# Fitting a nanobody to an ester cyclase

A phenylalanine on a helix, near a strand bearing leucine and valine, marks this site on an ester cyclase from Microbacteriaceae. Every structure and outcome here is computed rather than measured, so experiments might tell a different story.

Target sequence: MSDEENFELVRRFNQVPGKDLSVLDELVAPDFVVHGGNGLEVRGRESWRQFLLTAGEQFQGEDVESGIDELIGNGDLVAERWWIRTPVGIRRGITLHRVADGKLQEDWVVFEDIPADGATPPAAAS

Starting nanobody: QVQLVESGGGLVQPGGSLRLSCAASGIFDIILLAGWYRQAPGKQRELVARSNYFGGTKYADSVKGRFTISRDNDKSTVYLQMNSLKPEDTAVYYCNIHTYSREENSFDESWGQGTQVTVSS

The predicted pose of the binder on its target:
């Protein structure tokens, strides 16, 4: 597959949370694995579907926005630099996607959390 | 398996405050979703507040601006700060937590036993 075809697959994958999860059958392999950082390791497309059912609203909703800053392709690999803004701060990360047979096969995720400024009120002046 | 210990309920006058706590223990790596529901006599259980994996929150319209959900991940504990309490807030409050275990590649949902909150004029 071309880099642009792989990029479109990644863009579609990022849009799945909070939506029709049946599209995962088109996007990821049955044995898809996410190495998700902070102890998250989800093995299998059906387990990933369950993760999204449990946590899907985290990626959708009026308090959450996200974006992709860069996609870089090399053969079967796509590196994605991304961010998510939430009420508690910004998560920024990089995901390496492995693609085969027109489907995502494996994701390796690293990220950092940057807390929101000003969450603690000033000490009482009075 | 995940066990929940709820505390902090009681009797309070209108305008008062209470803080509910829900401590989770057992075999899990991640709390994916945590929330508080309530059930008044003769009514169905309803969502009060929910906190997701990224810290986003959702509140019932009737409690917005008065109640605040928070969590302490180091203690695996979820809190509900209830301010400006009204008689309509009288209910049994239930903690609900969804967890993930990496070793078992499994997801669990757990409910607390409930704690009574009574706001009496």
């Amino acid at each position: 597959m071309s880099d642009e075809e792989n990029f479109e697959l990644v863009r579609r994958f990022n849009q799945v949370p909070g939506k029709d999860l049946s599209v995962l059958d088109e996007l990821v392999a049955p044995d898809f694995v996410v190495h998700g950082g902070n102890g998250l390791e989800v093995r299998g497309r059906e387990s990933w579907r369950q993760f999204l059912l449990t946590a899907g609203e985290q990626f959708q909703g009026e308090d959450v926005e996200s974006g992709i800053d860069e996609l870089i392709g090399n053969g079967d690999l796509v590196a994605e630099r991304w961010w998510i803004r939430t009420p508690v701060g910004i998560r920024r990360g990089i995901t390496l996607h492995r693609v085969a047979d027109g489907k995502l096969q494996e994701d390796w995720v690293v990220f950092e959390d940057i807390p929101a400024d000003g969450a603690t009120p000033p000490a009482a002046a009075s | 398996q995940v066990q929940l210990v709820e505390s902090g309920g009681g009797l309070v006058q209108p305008g008062g405050s209470l803080r509910l706590s829900c401590a989770a223990s057992g075999i899990f790596d991640i709390i994916l979703l945590a929330g508080w529901y309530r059930q008044a006599p003769g009514k169905q259980r309803e969502l009060v507040a929910r906190s997701n994996y990224f810290g986003g929150t959702k509140y019932a319209d009737s409690v917005k601006g008065r109640f605040t959900i928070s969590r302490d991940n180091d203690k695996s504990t979820v809190y509900l700060q209830m301010n400006s309490l009204k008689p309509e807030d009288t209910a049994v409050y239930y903690c609900n937590i969804h967890t993930y275990s990496r070793e078992e590649n499994s997801f669990d949902e757990s409910w607390g036993q409930g704690t009574q909150v009574t706001v009496s004029s």

Numbering is sequential along each chain, without an antibody scheme. Initially, the nanobody's CDR1 and CDR3 loops meet both the target's Phe51 helix and its Leu40 to Arg43 strand, while CDR2 lies near target Gln58. Each design mutates the template, meaning the best nanobody so far.

## CDR3 along the strand

Does the R102S design bind the target less well than the template?

Prediction: No, it binds better. In CDR3, Arg102 hydrogen-bonds to the backbone of target Gly39 and rests against target Glu41. Ser102 stays against that glutamate and bonds to its backbone instead, suggesting that a short hydroxyl side chain suits the strand's edge. Binder Tyr53 also gains contact with target Phe51, though some packing elsewhere is lost. R102S joins the template.

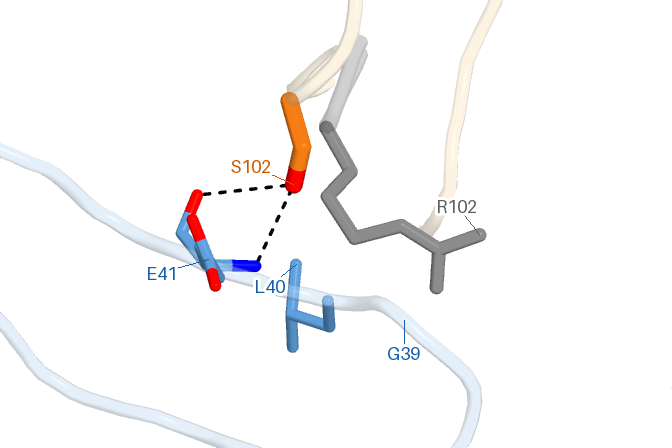
R102S beside target Gly39, Leu40 and Glu41, with the old side chain gray, the new one orange and target residues blue. Dashes in these pictures mark polar contacts in a single prediction; the discussion ignores those that don't recur across predictions.

Could you say whether the nanobody attaches better after Y100A?

Prediction: No, it attaches far less well. Tyr100 in CDR3 covers target Leu40 and Val42 and hydrogen-bonds to the backbone of target Glu41. Alanine reaches only the leucine, and the nanobody shifts position. A methyl group is probably too small for this hydrophobic patch, and the template keeps Tyr100.

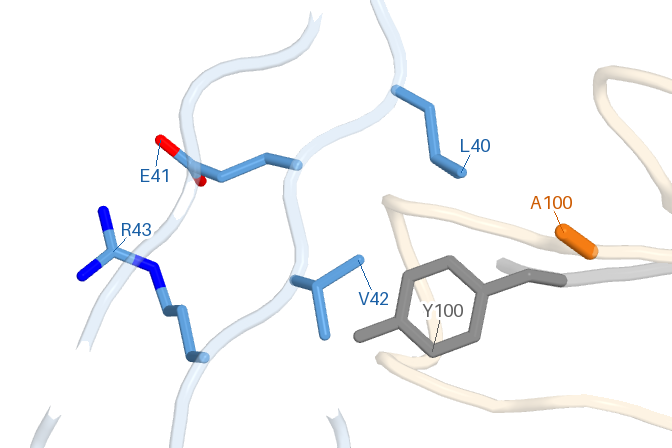
Y100A with target Leu40, Glu41, Val42 and Arg43.

Can you help me work out how Y100R affects recognition of the target?

Prediction: Recognition suffers. Arg100 retains tyrosine's packing on target Leu40 and Val42 and its backbone hydrogen bond, so the contacts do not explain the decline. Perhaps a flexible, charged chain covers nonpolar surface less favorably than a ring does. Tyr100 stays.

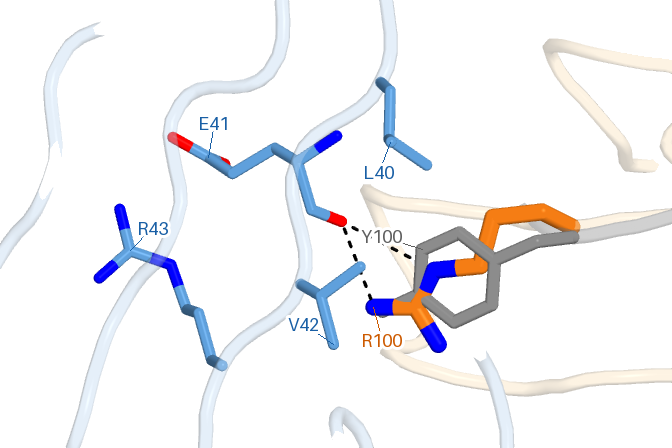
Y100R against the target strand from Leu40 to Arg43.

## CDR1 and CDR2 around the helix

Should we expect L32I to boost binding?

Prediction: Yes, a boost is likely. Leu32 in CDR1 touches target Phe51 and Thr54, and isoleucine adds target Ala55. Nearby, binder Asn52 also meets that alanine, and binder Phe54 reaches target Leu52. Branching closer to the backbone may fit the helix more snugly. L32I is carried forward.

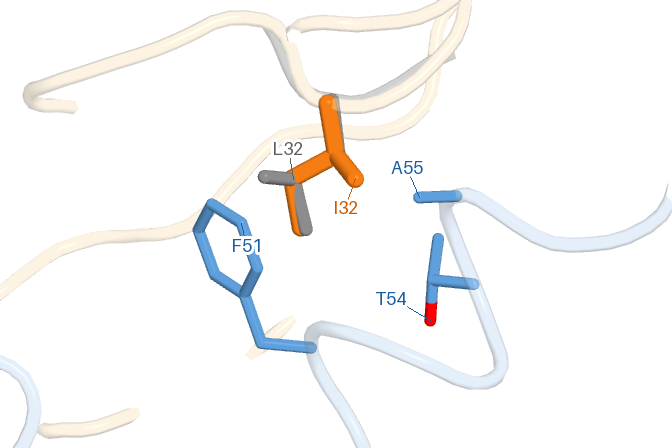
L32I with target Phe51, Thr54 and Ala55.

In your opinion, does G56A push affinity up or down?

Prediction: Neither direction, it seems. Gly56 in CDR2 only grazes target Gln58, Val64 and Thr86. Alanine settles against the glutamine, but the salt bridge from binder Arg50 to target Glu57 disappears. Gain and loss may cancel, and the template is unchanged.

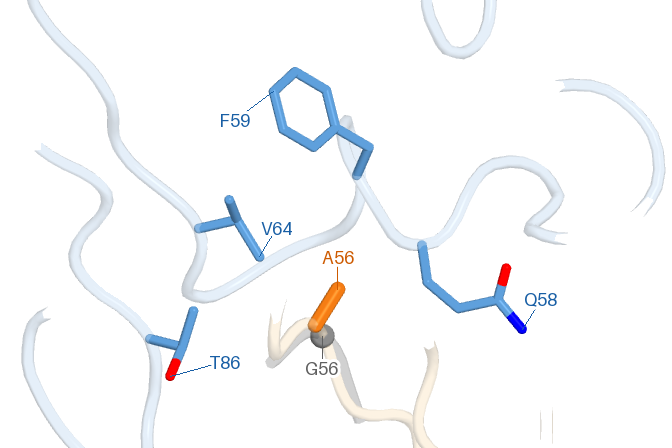
G56A with target Gln58, Phe59, Val64 and Thr86.

Tighter or looser binding after L33F together with G56L?

Prediction: Looser. Both positions start with little contact. Phe33 in CDR1 now leans on target Gln58, and Leu56 in CDR2 on target Gln58, Phe59 and Val64, but binder Gly55 loses its backbone hydrogen bond to target Thr86. The added bulk may displace CDR2, although neither mutation can be blamed individually. Neither is kept.

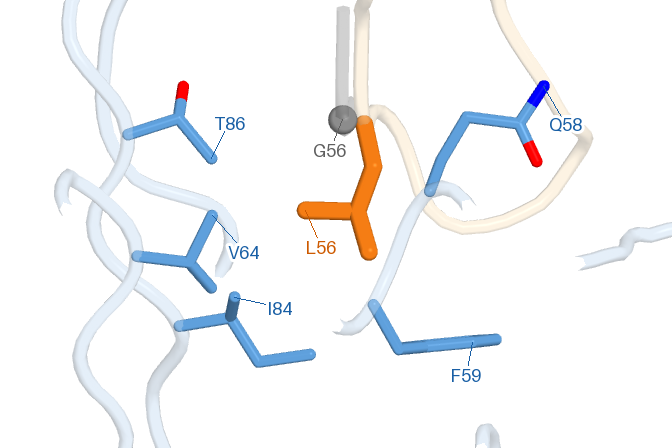
G56L among target Gln58, Phe59, Val64, Ile84 and Thr86.

## Where strand and helix meet

Does the design with I30V and Y100F bind less well than the template?

Prediction: No, it binds better. Val30 in CDR1 keeps isoleucine's contacts with target Leu40 and Phe51. Phe100 gives up tyrosine's hydrogen bond, holds target Leu40 and Val42, and adds target Phe51. Binder Asn105 gains packing and a hydrogen bond at target Arg43, while binder Arg50 loses its salt bridge. A wholly nonpolar ring plausibly suits this patch, but the credit belongs to the pair, and both enter the template.

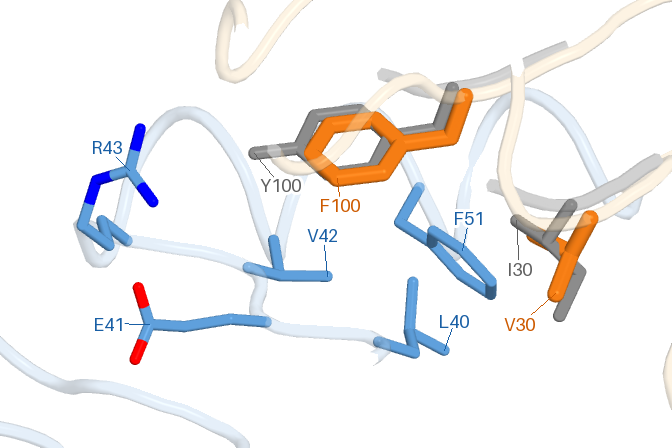
Y100F and I30V with target Leu40 to Arg43 and Phe51.

Would you say the nanobody attaches better after I32L and S102R?

Prediction: No, it attaches far less well. Both mutations restore starting residues. Leu32 loses isoleucine's contact with target Ala55. In the template, Ser102 hydrogen-bonds to the backbone of target Gly39 and Glu41 and, through its own backbone, to target Arg43. Arg102 trades these bonds for a salt bridge to the glutamate. Either loss could matter, and both mutations are dropped.

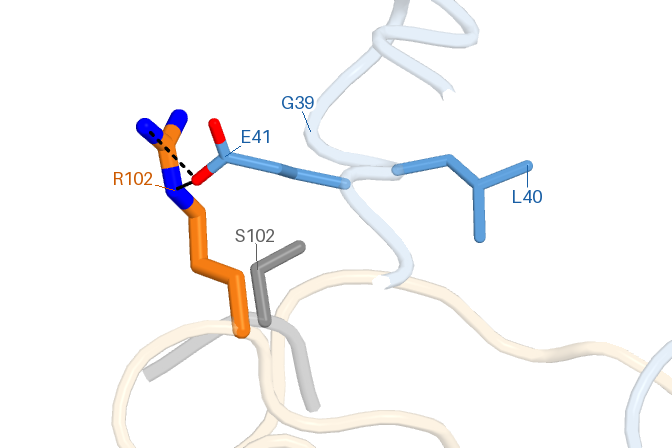
S102R with target Gly39, Leu40 and Glu41.

## The CDR2 rim and the helix face

What do you suppose G55L does to recognition?

Prediction: Recognition looks essentially the same. Gly55 in CDR2 skims target Thr86, Pro87 and Val88. Leucine lies against target Thr86, Val88 and Arg91, with its backbone hydrogen-bonded to the threonine. Why these added contacts bring no benefit is unclear. Gly55 remains.

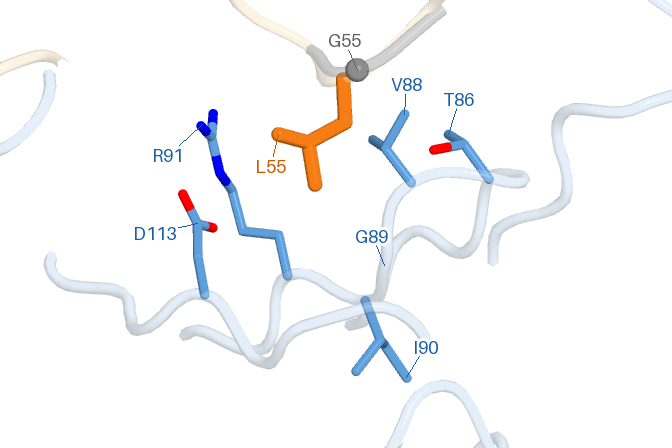
G55L near target Thr86, Val88, Arg91 and Asp113.

Should we expect a boost in binding from D29S with I32T?

Prediction: No, expect a decline. CDR1 position 29 hardly reaches the target as either residue. Thr32 keeps target Phe51 and Ala55 but replaces packing on target Thr54 with a hydrogen bond. Binder Asn52, Phe54 and His98 each lose a helix contact. Polarity at position 32 may be unwelcome, though D29S could contribute. The template takes neither.

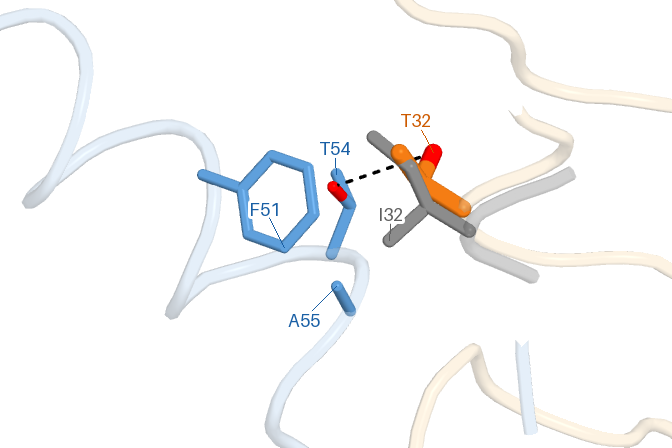
I32T facing target Phe51, Thr54 and Ala55.

Which way do you think G56A pushes affinity on the present template?

Prediction: Neither way, apparently. Where glycine brushes target Val64 and Thr86, alanine again meets target Gln58. This time salt bridges appear, from binder Arg50 to target Glu57 and from binder Lys64 to target Glu62, which suggests that such charge pairs count for little here. Gly56 stays.

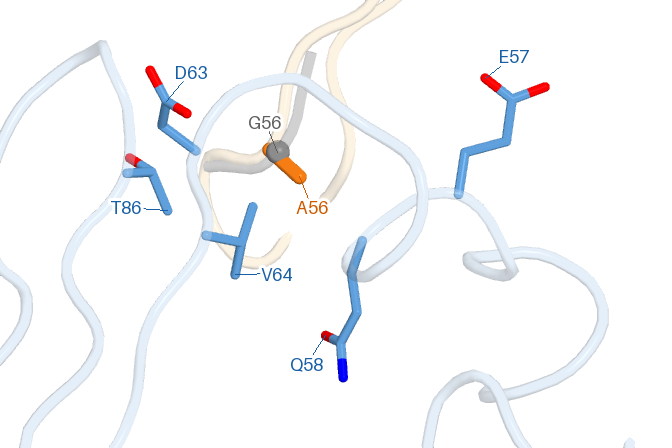
G56A with target Glu57, Gln58, Asp63, Val64 and Thr86.

## The CDR3 and CDR2 flanks

Tighter or looser binding after S102R alone?

Prediction: Much looser. Arg102 forms a salt bridge with target Glu41 and keeps the backbone bond to target Arg43, but serine's bonds to the backbone of target Gly39 and Glu41 vanish. The nanobody shifts, and its Ile32 and Asn52 leave target Ala55. This mutation thus suffices for a large predicted loss, probably because arginine is too long to sit close to the strand. Ser102 is retained.

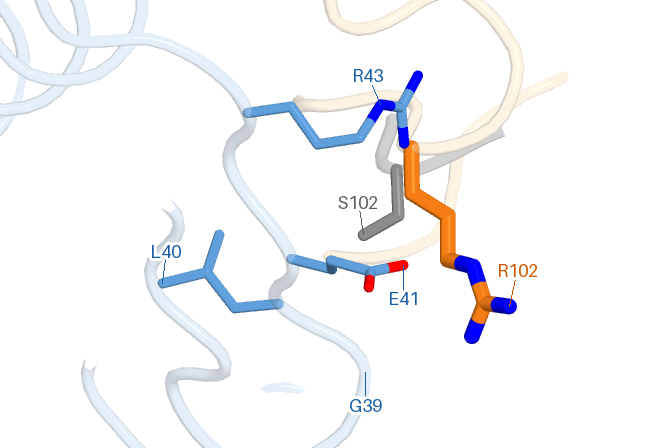
S102R with target Gly39, Leu40, Glu41 and Arg43.

Does the T57V design bind less well than the template?

Prediction: No, about as well. Thr57 in CDR2 scarcely meets target Asp63 and Pro87. Valine, with a methyl replacing the hydroxyl, rests on the proline, a contact that seems too peripheral to matter. The template keeps Thr57.

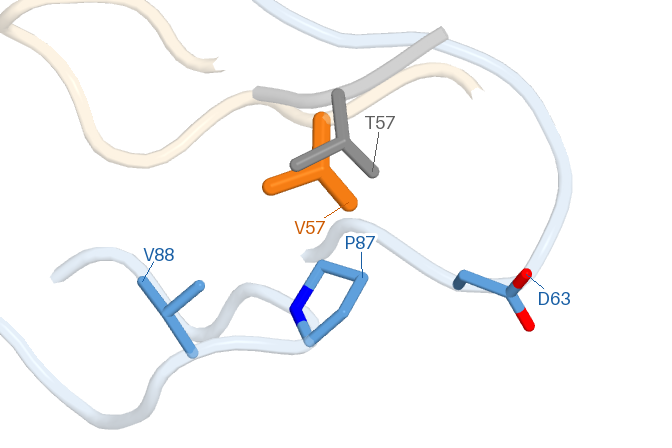
T57V with target Asp63, Pro87 and Val88.

Could you tell me whether the nanobody attaches better after F54R and N105I?

Prediction: No, it attaches far less well. In the template, Phe54 of CDR2 lies on target Phe51, Leu52 and Ala55, while Asn105 of CDR3 hydrogen-bonds to target Ser47 and the backbone of target Arg43. The mutant cannot be placed reliably, so its contacts are unknown. Charge on a nonpolar surface, lost hydrogen bonds or both might be responsible. Neither mutation is adopted.

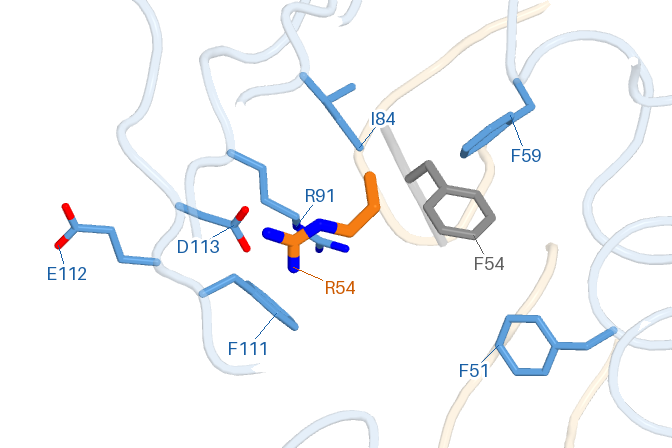
F54R, with the variant laid onto the template's pose, near target Phe51, Phe59, Ile84, Arg91 and Phe111.

How, I wonder, does N105L affect recognition?

Prediction: Recognition suffers greatly. Leucine's side chain cannot make Asn105's hydrogen bonds to target Arg43 and Ser47. The nanobody moves, Leu105 lands on target Glu112, and binder Ser102 loses its backbone bond to target Arg43. Asn105 probably helps hold CDR3 in place, and it stays.

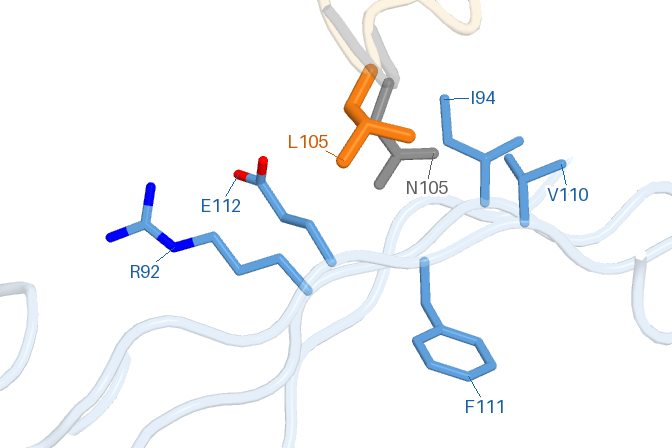
N105L, with the old binder laid onto the new pose, near target Arg92, Ile94, Val110, Phe111 and Glu112.

## The whole interface

The best design carries I30V, L32I, Y100F and R102S. It is predicted to bind far better than the starting nanobody, and its interface is modelled with confidence.

Final sequence: QVQLVESGGGLVQPGGSLRLSCAASGIFDVIILAGWYRQAPGKQRELVARSNYFGGTKYADSVKGRFTISRDNDKSTVYLQMNSLKPEDTAVYYCNIHTFSSEENSFDESWGQGTQVTVSS

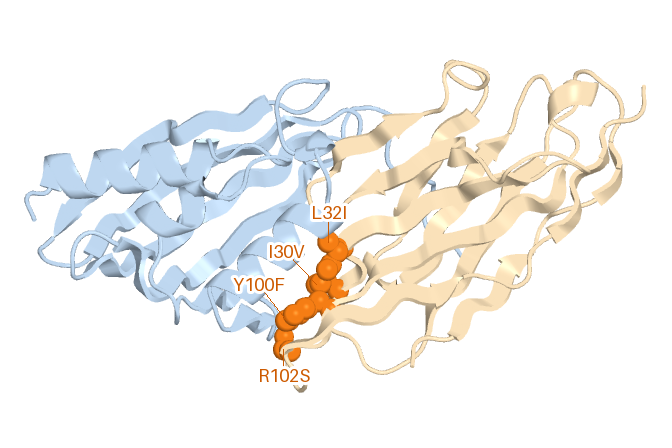
The final complex, with the target pale blue, the binder pale orange and side chains that differ from the start as orange spheres.

What does this target want from a binder? The predictions favor nonpolar cover around target Phe51. Binder Val30 and an aromatic ring at position 100 bridge strand and helix, while binder Ile32, Tyr53, Phe54 and Phe107 lie along the helix. At the strand's edge they favor small polar side chains, binder Ser102 and Asn105, that hydrogen-bond to the target backbone.

They disfavor alanine or arginine at binder position 100, arginine at 102 and leucine at 105. The pairs L33F with G56L, D29S with I32T, and F54R with N105I are also disfavored, without any one member being singled out. Extra packing from binder positions 55 to 57 brings no predicted gain.